Q: The target is bacterial D-glycero-alpha-D-manno-heptose 1-phosphate guanylyltransferase: MKAMVLCAGFGTRLGALTRETPKPMLPLAGRPVLDYVLRHLARHGFDDIVVNLHFRPEMIRDYCGDGSRFGVNLTYSYEIEPLGTAGAVRAAADHFRGGSFLVQYGDVLTAHDFGALRAAHAERGALATILTHRRARSNSVVVVGADERVERFLERPTEEERRGVDSDRVFSGVLLAEPEVLDLIPPTGPRDFPRDVFPAVVGAGRLYAHPLNGYRCAIDSPERLAAAEAAVRDGLVG

The starting nanobody, numbered sequentially, is: QVQLVETGGGLVQPGGSLRLSCTASGFTISGLDMTWYRQAPGKQRELVAVINKNGSITNYTDSVRGRFTISRDNTKNMVYLQMNSLKPEDTAVYYCNVLGGDSWGQGTQVTVSS

A: All structures and outcomes here come from comparing computed models, not from measurement.

Q: What do the nanobody substitutions I29F in CDR1, N52S in CDR2 and L99Y in CDR3 do?

A: Predicted affinity rises, making this the running best. Position 29 makes no consistent contact either way, and 52 still only grazes target T75 and Y76. Y99 keeps leucine's packing against target Y78 and also reaches R61, plausibly through its larger ring. Binder K53 gains a hydrogen bond to target L74's backbone, S56 gains one to target H95, and I57 now meets target V50. No substitution can be credited alone.

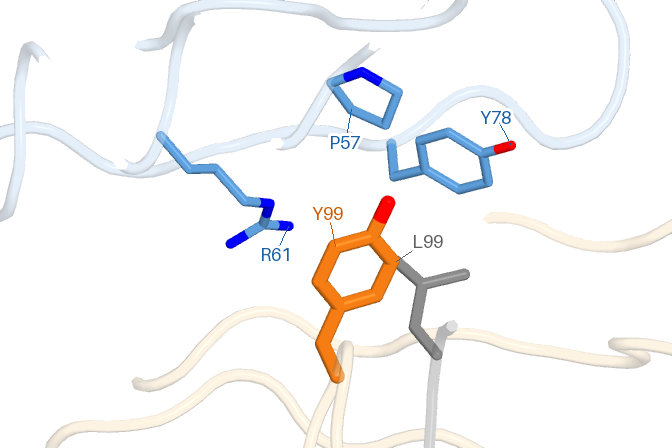
L99Y beside target P57, R61 and Y78, with the old side chain gray, the new orange and target residues blue. Dashes in these pictures mark polar contacts in a single prediction; a bond that most other predictions lack is treated as absent in the text.

Q: Next come D33S in CDR1, with S52D and I57P in CDR2?

A: Predicted affinity falls sharply, and no reliable pose emerges. Serine cannot keep D33's salt bridge to target R61. Proline may distort the backbone where I57 rests against target V50, T75, S77 and A92.

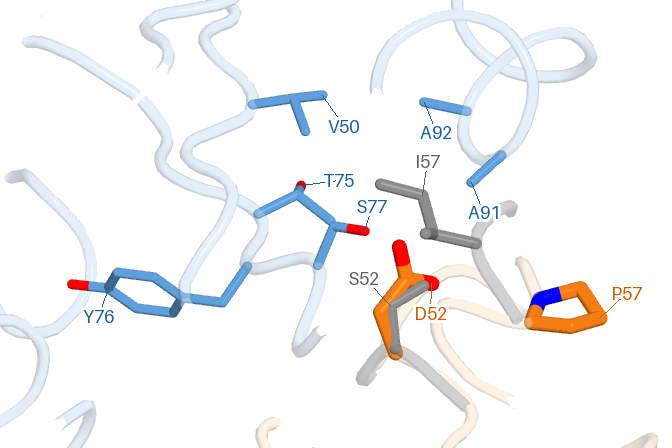
I57P and S52D, overlaid on the earlier pose, near target T75, Y76 and S77.

Q: What about N54S, S56Y and I57L, all in CDR2?

A: The variant is predicted to bind far more weakly, with its placement uncertain. N54 only brushes target T75 and H95, so more may ride on S56's hydrogen bond to H95, or on I57's shape, since leucine branches differently.

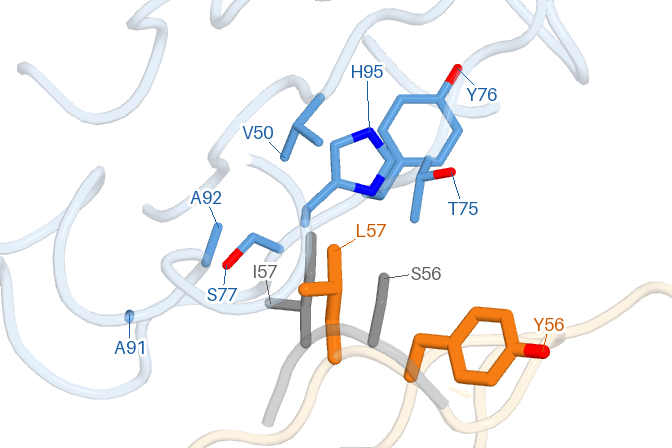
I57L and S56Y near target V50, S77, A92 and H95.

Q: And K53Y with N59D, also in CDR2?

A: The pair is predicted to be very damaging and yields no trustworthy pose. In the running best, K53 bonds to target L74's backbone, and N59 to target S77 and Y78's backbone. Aspartate lacks asparagine's hydrogen-bond donor, which may matter along this strand.

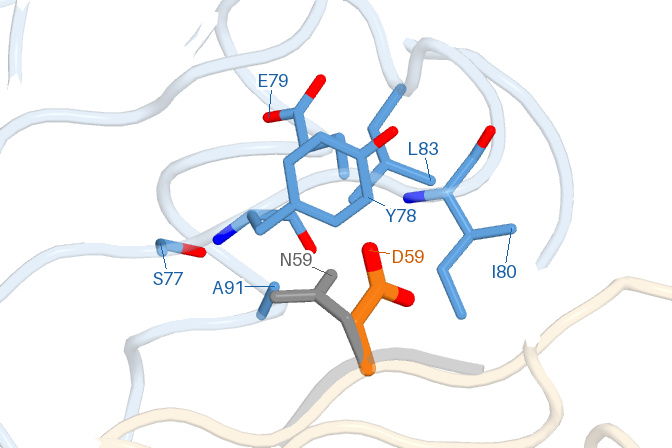
N59D, superimposed on the earlier pose, beside target S77 and Y78.

Q: How do I57N and Y99I fare?

A: Predicted affinity drops steeply, leaving the complex unresolved. Asparagine brings a polar amide to the patch around target V50 and A92, while isoleucine probably lacks Y99's reach toward target R61.

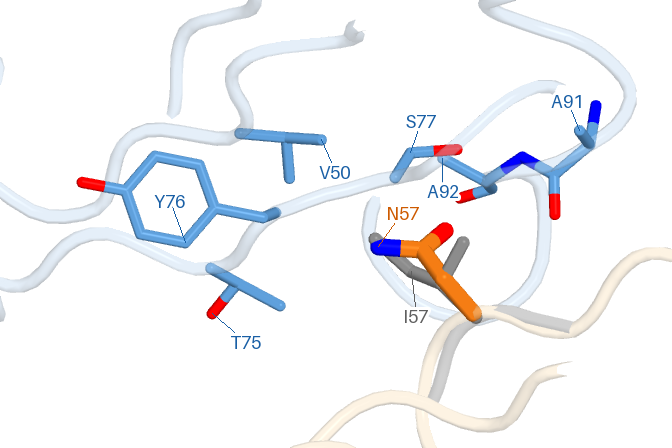
I57N, placed on the earlier pose, near target V50, S77 and A92.

Q: What happens with D33E and I57F?

A: Much weaker binding is predicted, without a dependable pose. Glutamate keeps the charge that pairs with target R61 but is longer, and phenylalanine may be too bulky for I57's place against the target strand.

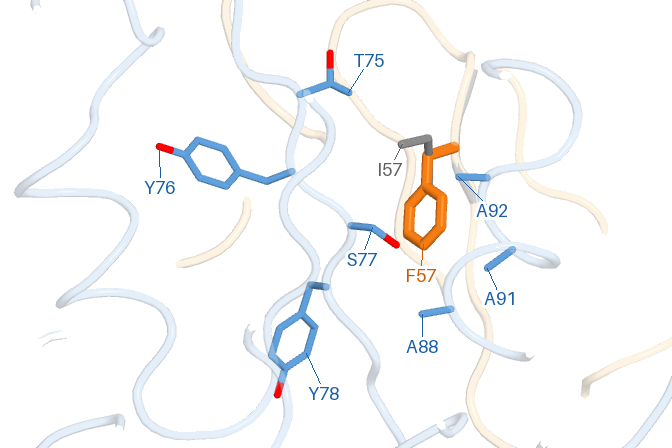
I57F, overlaid on the earlier pose, near target T75, S77 and A92.

Q: Suppose the round brings S56T and Y99D?

A: These are predicted to be highly damaging, and the binder's position is unclear. Threonine retains a hydroxyl that could bond to target H95. Aspartate might complement target R61, but it gives up the ring lying against R61 and Y78, perhaps the greater cost.

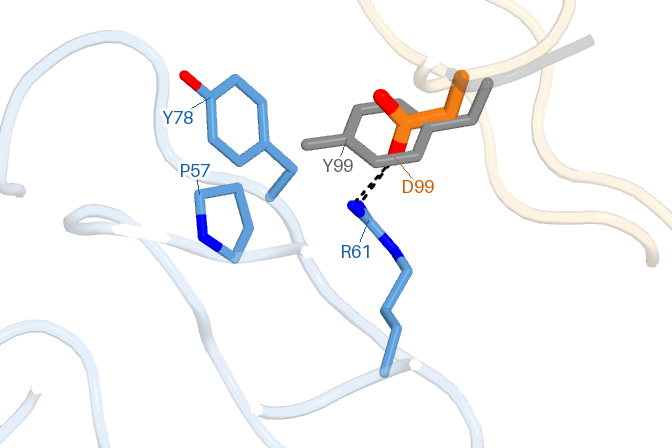
Y99D beside target P57, R61 and Y78.

Q: What of I57N with its CDR2 neighbor T58M?

A: Again predicted affinity falls a long way, with no credible pose. T58 hardly meets target A91, so suspicion rests more on losing I57's nonpolar packing, though methionine could contribute.

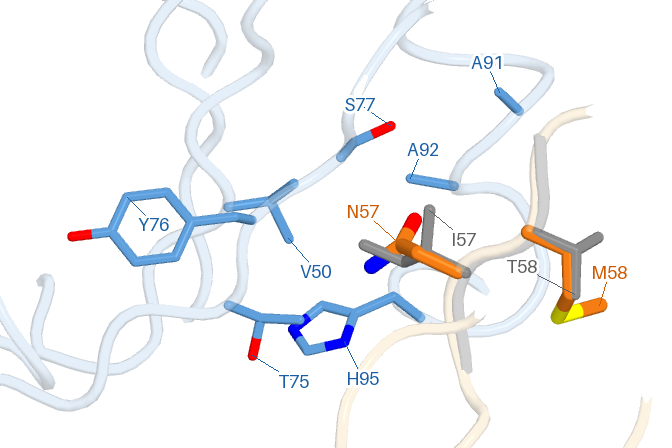
I57N and T58M, set on the earlier pose, near target S77, A91 and A92.

Q: How about N59F and Y99M?

A: This design is predicted to bind much more weakly and finds no convincing placement. Phenylalanine's side chain cannot reproduce N59's hydrogen bonding to the target strand, and flexible methionine replaces the flat ring against target R61 and Y78.

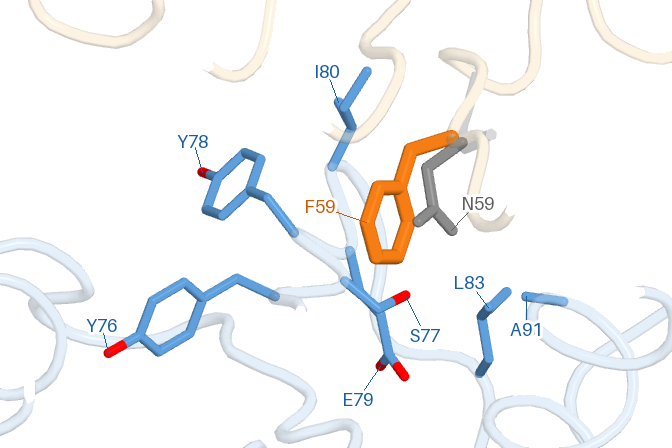
N59F, superimposed on the earlier pose, beside target S77, Y78 and E79.

Q: What follows from D33E, S56F and N59D?

A: A large fall in predicted affinity, with the pose uncertain. Three polar links are altered together: those to target R61, H95 and the S77–Y78 strand. Their separate costs are unknown.

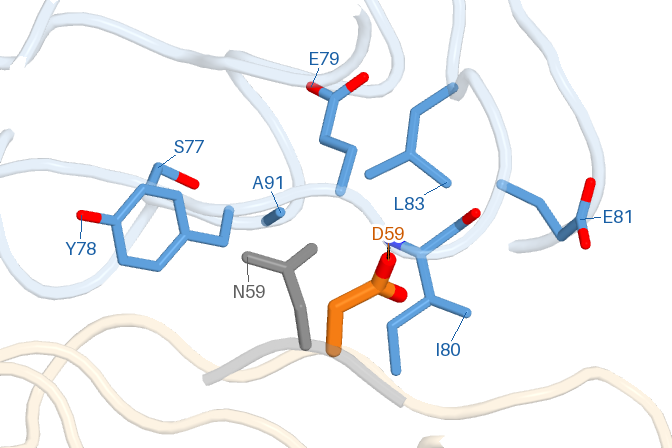
N59D near target S77, Y78, E79 and E81.

Q: And D33E with I57L?

A: Both are chemically conservative, yet the combination is predicted to be severely damaging, with no reliable pose. The salt bridge to target R61, the packing near target A92, or both may need a precise fit.

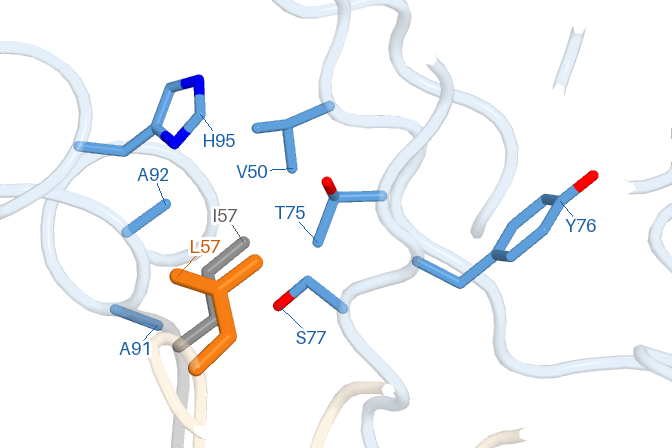
I57L near target V50, S77 and A92.

Q: What if D33E accompanies only N59D?

A: Predicted affinity still plunges and the pose stays doubtful, so round ten's S56F is not needed for such a loss. Besides lengthening target R61's partner, this pair puts negative charge near target E79, which may repel it.

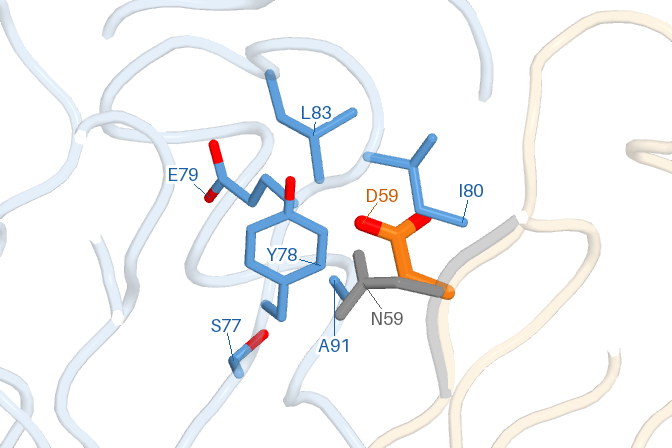
N59D, overlaid on the earlier pose, beside target S77, Y78 and E79.

Q: What about reverting with F29I and adding S56L?

A: The design is predicted to bind more tightly and becomes the running best. Position 29 still lacks a lasting contact. L56 trades serine's hydrogen bond to target H95 for packing against D94 in the same helix. That bond therefore looks dispensable, and leucine may cover the surface better, although the reversion could also help.

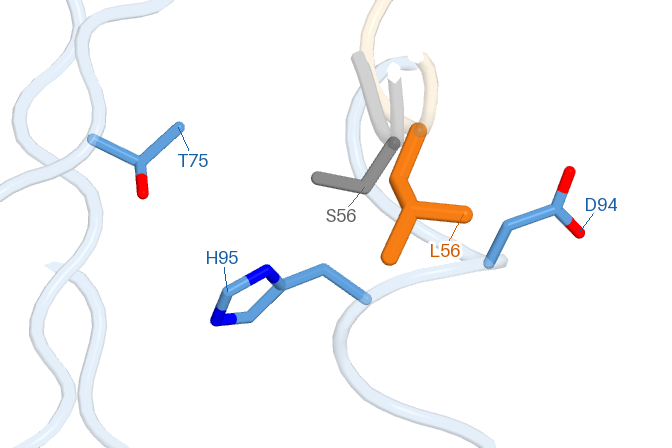
S56L near target T75, D94 and H95.

Q: How do L56G and Y99W compare with that?

A: Predicted affinity falls, so neither is kept. Glycine scarcely reaches target D94. W99 spreads across target L53, P57, R61, Y76 and Y78, and its backbone hydrogen-bonds to R61, but binder D33 loses its salt bridge to that arginine. The wider contact apparently fails to offset the losses.

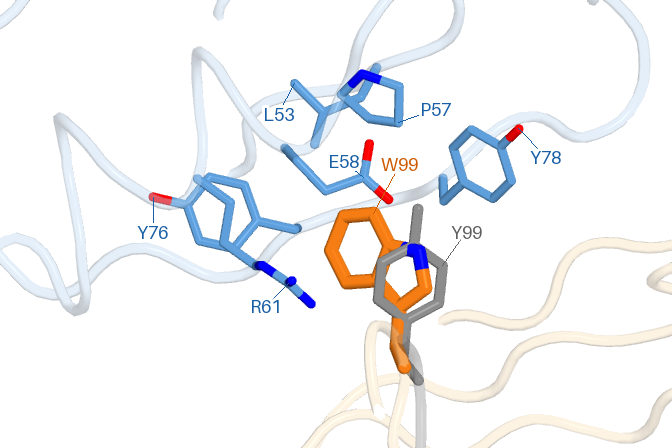
Y99W among target L53, P57, R61, Y76 and Y78.

Q: Which design is best overall?

A: The one from round thirteen, carrying N52S, S56L and L99Y. It has a confidently modelled interface and is predicted to bind far more tightly than the start.

Its sequence is: QVQLVETGGGLVQPGGSLRLSCTASGFTISGLDMTWYRQAPGKQRELVAVISKNGLITNYTDSVRGRFTISRDNTKNMVYLQMNSLKPEDTAVYYCNVYGGDSWGQGTQVTVSS

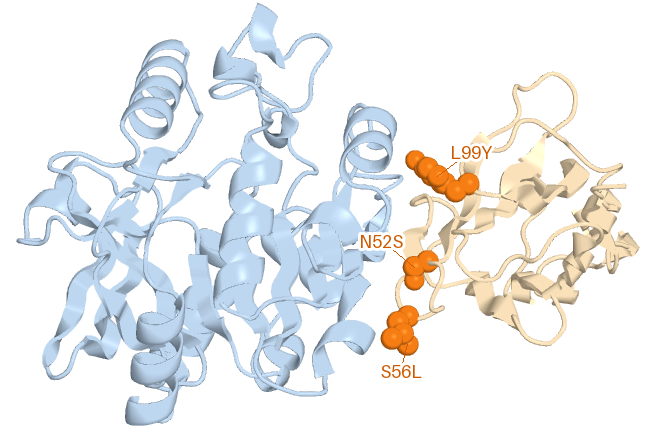
The final complex, with the target pale blue, the binder pale orange and side chains differing from the start as orange spheres.

Q: What does this target want from a binder?

A: The predictions favor aspartate at 33 pairing with target R61, and tyrosine at 99 against R61 and Y78. In CDR2 they favor isoleucine at 57 against target V50, S77 and A92, asparagine at 59 bonding to S77 and Y78, and leucine at 56 against D94, with K53 bonding to target L74's backbone. In the framework, binder L47 and V50 cover target Y78 and I80, while T61 bonds to target E81.

The predictions disfavor replacing binder D33, I57 or N59, even with close relatives, and removing the ring at 99. Tryptophan there with glycine at 56 also looks best avoided. Since substitutions always come in groups, these preferences for individual positions remain inferences.